The starting design was a helical minibinder of 72 residues, set against the helices and strands of a bacterial DUF1330 domain-containing protein.

Target sequence: MGVIMRIIQQFDPAYEREFMALEKQFDALEKQRPDYPKGKRMQPISGGEPAHSLIWQYEFPDLETAYQTLNFFSGDDGHEDLFRQQVAFIRLVKIEFYKSLDF

Starting binder sequence: MLTFEELVRIVLDLEEDEYEEYTDEEIAEAINIVYTYGVEKLKGLSDEEFQKFIEENPEERKIFRKIISFFR

Folding the sequences together gives this model.
């Protein structure tokens, strides 16, 4: 049974262009690493999160694998630089985990 | 209920045999709580202020290196 991890970032609407430009650079960096999970990026049309949110989502085989993935970019200066820049535009973050149900 | 220090230990580094000491719910909660804490601390700091914060709080260095290192 898989585990879905969602990283939810509610950003400042006034800085949507800047936030998304940085997000594209995260995407480019991740694509240079074939061993990194290729998560799906989404922005809400409706639901519990405000429209000015970015959701990154990936299904792992279990929670332990998701946990271990958290260290993937450890020591990567380029990744750390992007994160420090993007954090300035974030209002709130959440990480949520869901069991993937097989019916 | 886990203390913040226990939540931090979960996020920083569980040995293979320690993972089984916690439920999935506890591990998921620790990740969310510690990650949120770190982002909130980083949000208001310049690079200079962050370096000063780390110098004054060496025990938190591992938390922020971990949080800075994980993103998509």
């Amino acid at each position: 049974m898989g585990v879905i991890m969602r990283i939810i970032q509610q950003f400042d609407p006034a800085y949507e262009r800047e936030f998304m430009a940085l997000e594209k650079q995260f995407d480019a960096l991740e694509k240079q690493r074939p061993d990194y999970p290729k998560g799906k990026r989404m922005q809400p049309i409706s639901g519990g999160e405000p429209a000015h949110s970015l959701i990154w989502q990936y299904e792992f085989p279990d929670l332990e694998t998701a946990y271990q993935t958290l260290n993937f970019f450890s020591g990567d200066d380029g990744h750390e630089d992007l994160f420090r820049q993007q954090v300035a535009f974030i209002r709130l973050v959440k990480i949520e985990f869901y069991k993937s149900l097989d019916f | 209920m886990l203390t913040f220090e226990e939540l931090v230990r979960i996020v920083l580094d569980l040995e293979e045999d320690e993972y089984e000491e916690y439920t999935d719910e506890e591990i998921a909660e620790a990740i969310n709580i510690v990650y949120t804490y770190g982002v909130e601390k980083l949000k208001g700091l310049s690079d200079e202020e962050f370096q000063k914060f780390i110098e004054e709080n060496p025990e938190e260095r591992k938390i922020f290196r971990k949080i800075i290192s994980f993103f998509r």

The binder's second helix ran from target Leu63 across the strand residues Phe97, Ile95 and Val93. Its first helix met target Tyr67, its third met Arg84, and its fourth helix and tail lay against Leu70, Phe83 and Trp56. All structures and outcomes described here were computed, and experiments might show different effects on binding. Each step was built on, and compared with, the best design so far, termed the template.

The binder was first altered by p.Val39Leu + p.Asp47Tyr, and its predicted grip on the target was greatly loosened. Binder Val39 had rested against target Phe83 and Val93, while binder Asp47 had formed a salt bridge with target Arg84. The mutant could not be placed reliably, so crowding by leucine and loss of the charge pair remained only possible explanations.

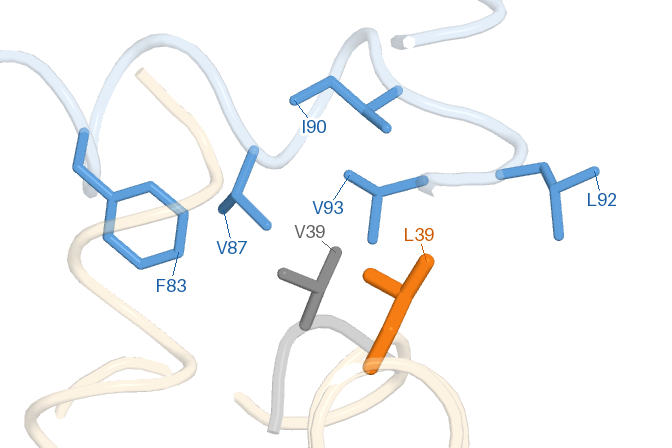
The p.Val39Leu site with target Phe83 and Val93, showing the old side chain in gray, the new one in orange and target residues in blue. These views use one predicted model apiece and draw its polar contacts as dashes; the description keeps to bonds found in a majority of the models.

In the second step, p.Ile68Met + p.Phe71Ser was predicted to improve binding. Binder Met68 kept the isoleucine's contacts with target His79, Glu80 and Phe83 and also reached Arg84. Binder Ser71 stayed against target Phe83 but gave up the ring's contacts with Ile7 and His79, and binder Tyr35 now met target Ile7. A flexible methionine and a smaller neighbor may have let the binder settle more closely. Both mutations entered the template.

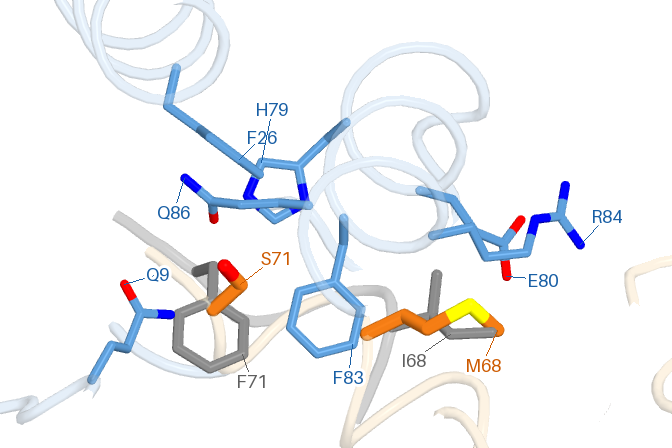
The mutations p.Ile68Met + p.Phe71Ser beside target His79, Glu80, Phe83 and Arg84.

Introduced into this template, p.Asn32Phe + p.Leu42Tyr produced a loss in predicted binding. Binder Asn32 had hydrogen-bonded to the backbone of target Ile95, which phenylalanine's side chain cannot do, and the ring leaned on target Lys94 instead. Binder Tyr42 only grazed target Arg84, and neither it nor binder Val39 retained contact with target Phe83. Either loss could have mattered.

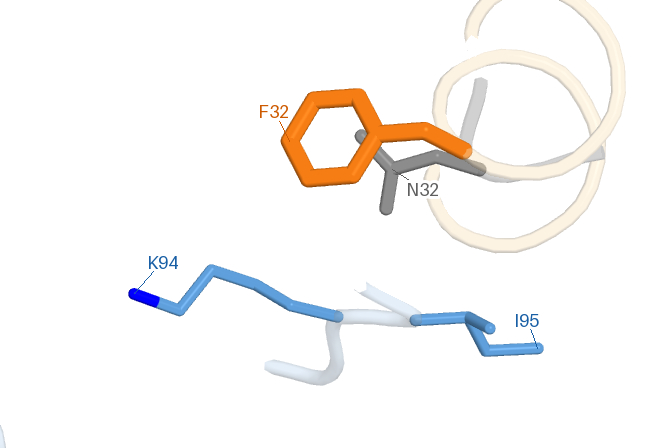
The p.Asn32Phe site with target Lys94 and Ile95.

When p.Leu14Ile + p.Asp24Glu + p.Lys66Thr was modeled, the complex was destabilized. Binder Ile14 still touched target Tyr67, Glu24 added a salt bridge to target Lys99, and Thr66 moved from target Asn71 to Tyr67. However, binder Tyr19 and Val39 lost their contacts with target Tyr67 and Phe83, respectively. The new charge pair apparently did not offset the disturbed packing.

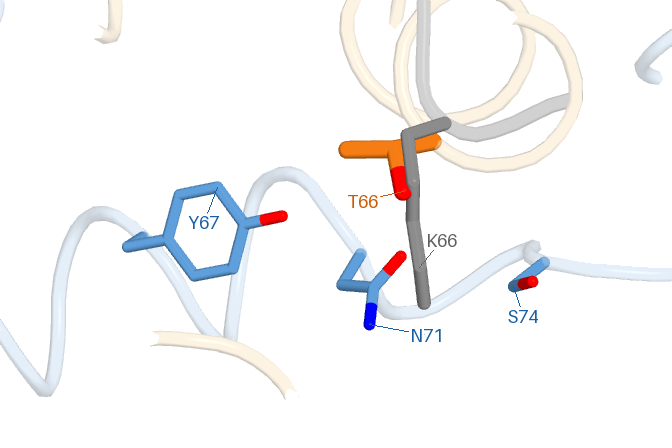
The p.Lys66Thr site with target Tyr67, Asn71 and Ser74.

The binder was next changed by p.Glu15Asp + p.Met68Phe + p.Ser71Phe, which weakened its computed hold. Binder Asp15 lacked the glutamate's hydrogen bonds to target Tyr67 and Asn71. Binder Phe68 lost the backbone hydrogen bond to target His79, and Phe71 turned from target Phe83 toward Ile7 and Leu70. The salt bridge between binder Arg65 and target Glu80 also disappeared, suggesting that the two rings had displaced this end of the binder.

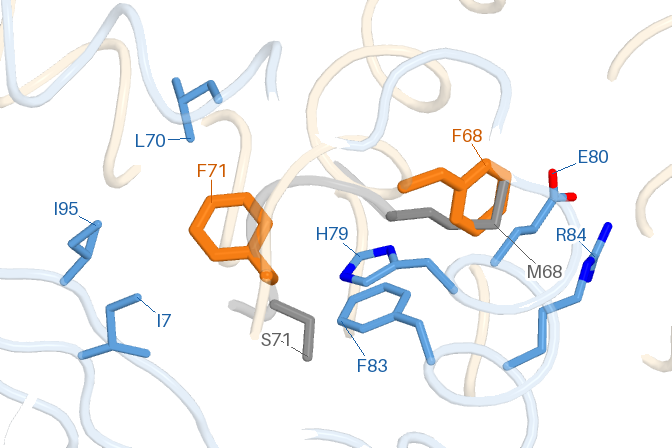
The mutations p.Met68Phe + p.Ser71Phe among target Ile7, Leu70, His79, Glu80 and Phe83.

The pair p.Asp17Pro + p.Arg72Ile was predicted to impair binding. Isoleucine at the binder's tip touched only target Gln9, whereas arginine had also engaged Glu23, Tyr36, Trp56 and Gln86. Binder Pro17 removed an acid near target Glu64, but nearby binder Tyr19 lost contact with target Glu64 and Tyr67. Proline restricts the backbone and may have distorted that loop, although the two effects could not be separated.

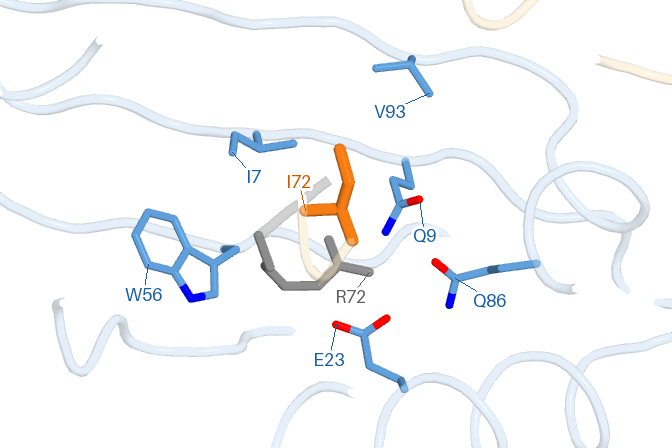
The p.Arg72Ile site with target Gln9, Glu23, Trp56 and Gln86, with the old binder laid onto the new pose.

Placed in the template, p.Glu15Asp + p.Tyr19Phe + p.Phe70Trp yielded a gain in predicted binding. Binder Trp70 kept nonpolar contact with target Leu70 and Ile95 and added a hydrogen bond to Asn71, a combination that suits the indole ring and its NH group. Binder Phe19 preserved the contacts with target Glu64 and Tyr67 without a hydroxyl. This time binder Asp15 hydrogen-bonded to target Tyr67, so its behavior seemed to depend on context. All three were carried forward.

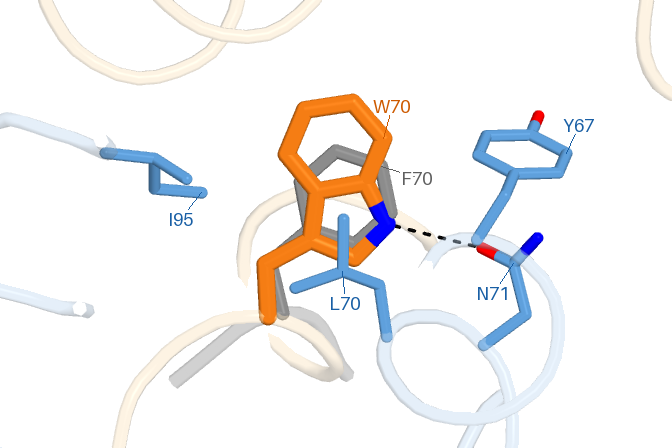
The p.Phe70Trp site with target Tyr67, Leu70, Asn71 and Ile95.

When p.Thr36Ser + p.Arg72Glu was modeled, the stability of the complex was essentially unaffected. Binder Ser36 touched target Val93 but lost the hydrogen bond to its backbone. Binder Glu72 still met target Tyr36 and Trp56, forming a salt bridge with Arg41 while approaching the acidic Glu30. With both charges nearby, this site may accommodate either sign. The template was retained.

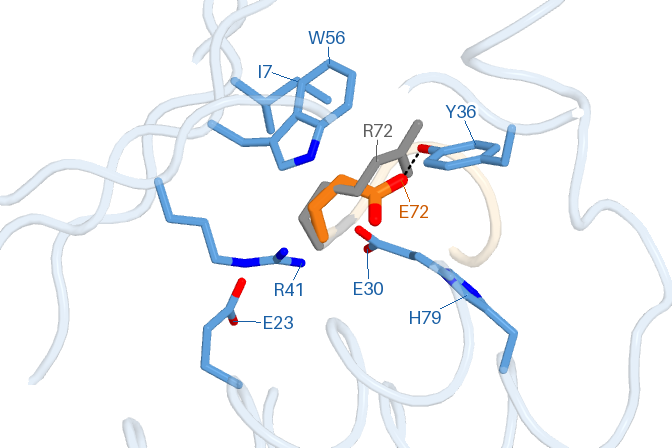
The p.Arg72Glu site with target Glu30, Tyr36, Arg41 and Trp56.

The binder was then altered by p.Asp17Gly + p.Phe50Ile, and its predicted grip was tightened. Binder residue 17 had no lasting contact with the target before or after, and Ile50 lay against target Arg84 as phenylalanine had. Binder Asp47 now also pressed against Arg84 of the target, and binder Asn32 against target Ile95. A more flexible loop or a more compact side chain may have improved the fit, but the contacts did not settle which. Both joined the template.

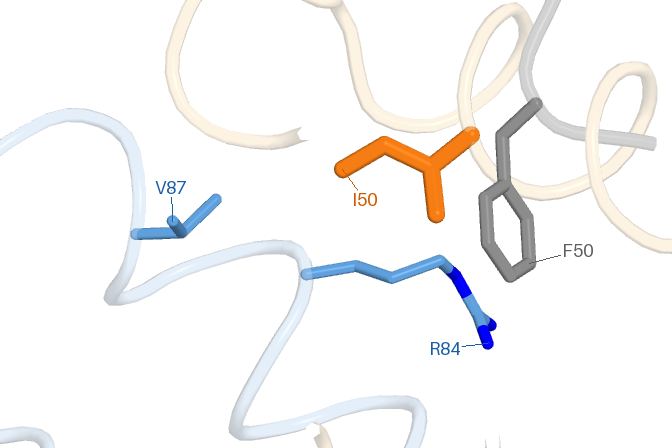
The p.Phe50Ile site with target Arg84 and Val87.

The combination p.Lys66Val + p.Trp70Phe was expected to impair binding severely. Binder residue 66 only brushed the target as either lysine or valine. Binder Phe70 kept target Leu70 but lost both Ile95 and the hydrogen bond to Asn71. Together with the earlier gain, this pointed to a preference for tryptophan, though position 70 was never changed alone.

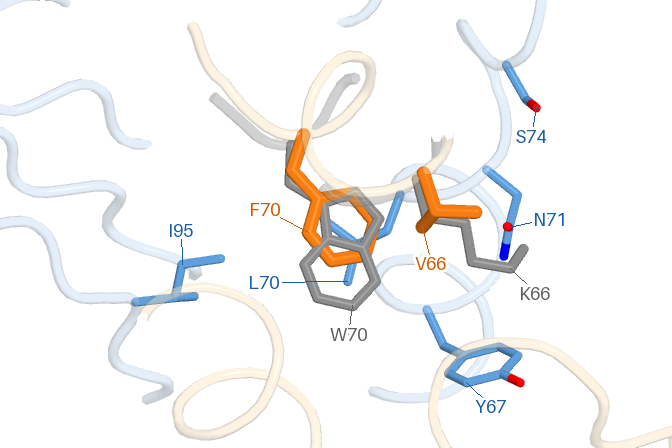
The mutations p.Lys66Val + p.Trp70Phe with target Leu70, Asn71 and Ile95.

Introduced into the template, p.Phe19Pro + p.Tyr35Gly + p.Glu40Gln produced a large loss in computed binding. Binder Tyr35 had covered target Ile7, Val93, Lys94 and Ile95, and glycine, which also tends to destabilize helices, kept none of these contacts. Binder Pro19 no longer reached target Tyr67. A new hydrogen bond from binder Gln40 to the backbone of target Arg91 was apparently little compensation for two missing rings.

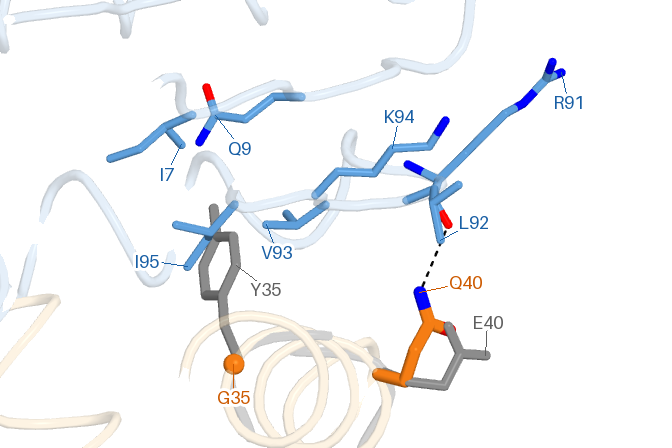
The mutations p.Tyr35Gly + p.Glu40Gln with target Ile7, Arg91, Val93, Lys94 and Ile95.

When p.Asp24Thr + p.Glu40Phe was modeled, the complex became less stable. Binder Thr24 only skimmed target Met1 and Leu63, where aspartate had sat firmly against Leu63, and binder Phe40 found no stable partner. Binder Trp70 also lost target Ile95, and binder Gln51 lost target Arg84. The added hydrophobic ring thus contributed no evident packing.

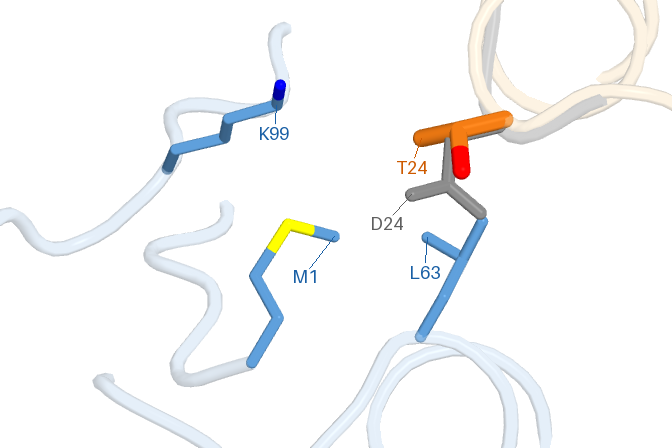
The p.Asp24Thr site with target Met1, Leu63 and Lys99.

The binder was modified by p.Glu16Lys + p.Tyr35Phe, leaving its predicted grip much as it was. Binder residue 16 stayed clear of the target with either charge. Binder Phe35 reproduced the tyrosine's contacts with target Ile7, Val93, Lys94 and Ile95, implying that the ring mattered and the hydroxyl was dispensable. Neither mutation was adopted.

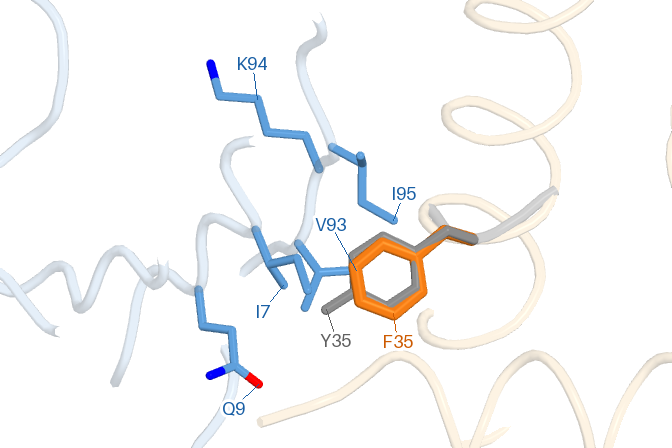
The p.Tyr35Phe site with target Ile7, Val93, Lys94 and Ile95.

The pair p.Phe19Ser + p.Ile50Met was predicted to weaken binding. Binder Ser19 lost the ring's contacts with target Glu64 and Tyr67, whereas binder Met50 still lay against target Arg84. Binder Trp70 again slipped from target Ile95. The missing ring at position 19 was the more evident explanation, though methionine may have contributed.

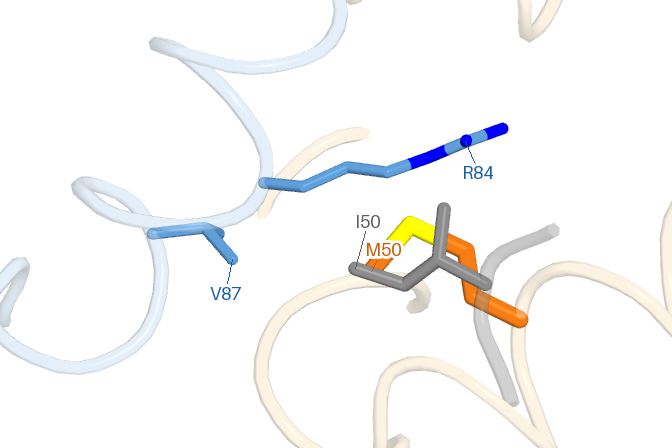
The p.Ile50Met site with target Arg84 and Val87.

Added to the template, p.Val11Ile + p.Arg72Ala produced little net change in predicted binding. Binder Ile11 met target Tyr67 just as valine had. Binder Ala72 kept only target Trp56, giving up Ile7, Gln9 and Tyr36, while binder Lys66 gained a hydrogen bond to target Asn71. The terminal arginine therefore seemed less important than its contacts suggested. The template stood.

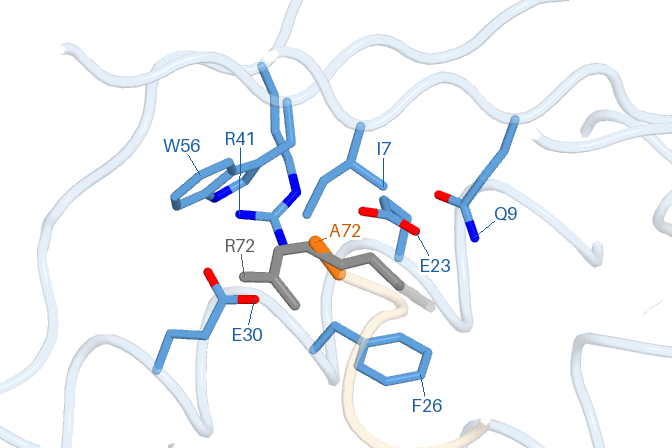
The p.Arg72Ala site with target Ile7, Gln9 and Trp56.

When p.Asp15Thr + p.Phe19Lys + p.Ala28Phe was modeled, the complex was strongly destabilized. The original binder residues had engaged target Tyr67 (Asp15 and Phe19), Glu64 (Phe19) and Phe97 (Ala28). No trustworthy arrangement emerged for the mutant. Phenylalanine may have been too large for the space beside target Phe97, and position 19 had again lost its ring, but neither explanation could be checked.

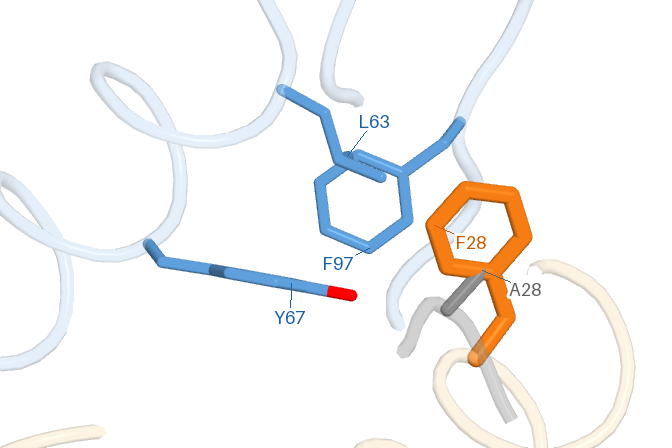
The p.Ala28Phe site with target Leu63, Tyr67 and Phe97.

The best design overall was the template established in the ninth step, carrying p.Glu15Asp + p.Asp17Gly + p.Tyr19Phe + p.Phe50Ile + p.Ile68Met + p.Phe70Trp + p.Phe71Ser. It was predicted to bind far better than the starting design, and its interface was modeled with confidence.

Final binder sequence: MLTFEELVRIVLDLDEGEFEEYTDEEIAEAINIVYTYGVEKLKGLSDEEIQKFIEENPEERKIFRKIMSWSR

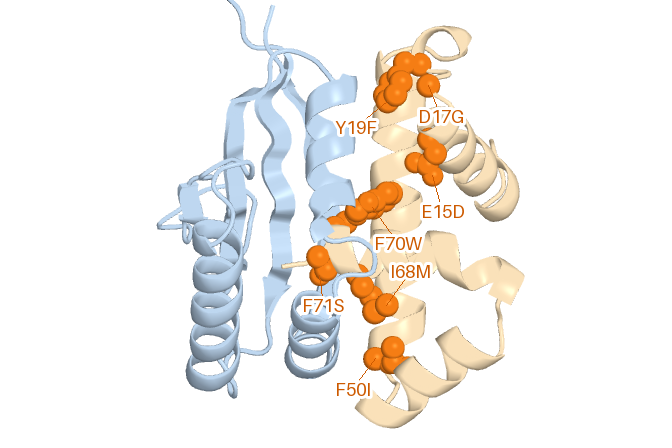
The whole final complex, with the target in pale blue, the binder in pale orange and side chains that differ from the start as orange spheres.

Because mutations were always combined, preferences at single positions remained inferences. The predictions favored a binder whose second helix covered the target's nonpolar strand surface, with a small residue at 28, an aliphatic one at 31 and an aromatic ring at 35, while Asn32, Thr36 and Lys43 hydrogen-bonded to the target backbone. They also favored a ring at binder position 19 against target Tyr67, and tryptophan at 70 spanning target Leu70, Ile95 and Asn71. Around target Phe83 and Arg84, the preferred binder had aliphatic residues at 39, 42 and 50, an acid at 47, methionine at 68 and a small serine at 71. Binder position 16 tolerated a charge reversal, and 72 accepted glutamate or alanine. The changes to avoid, on this computed evidence, were removal of the rings at binder positions 19 and 35, a smaller ring at 70, proline in the loop after the first helix, and new aromatic bulk at 28, 32, 40, 42, 47, 68 or 71.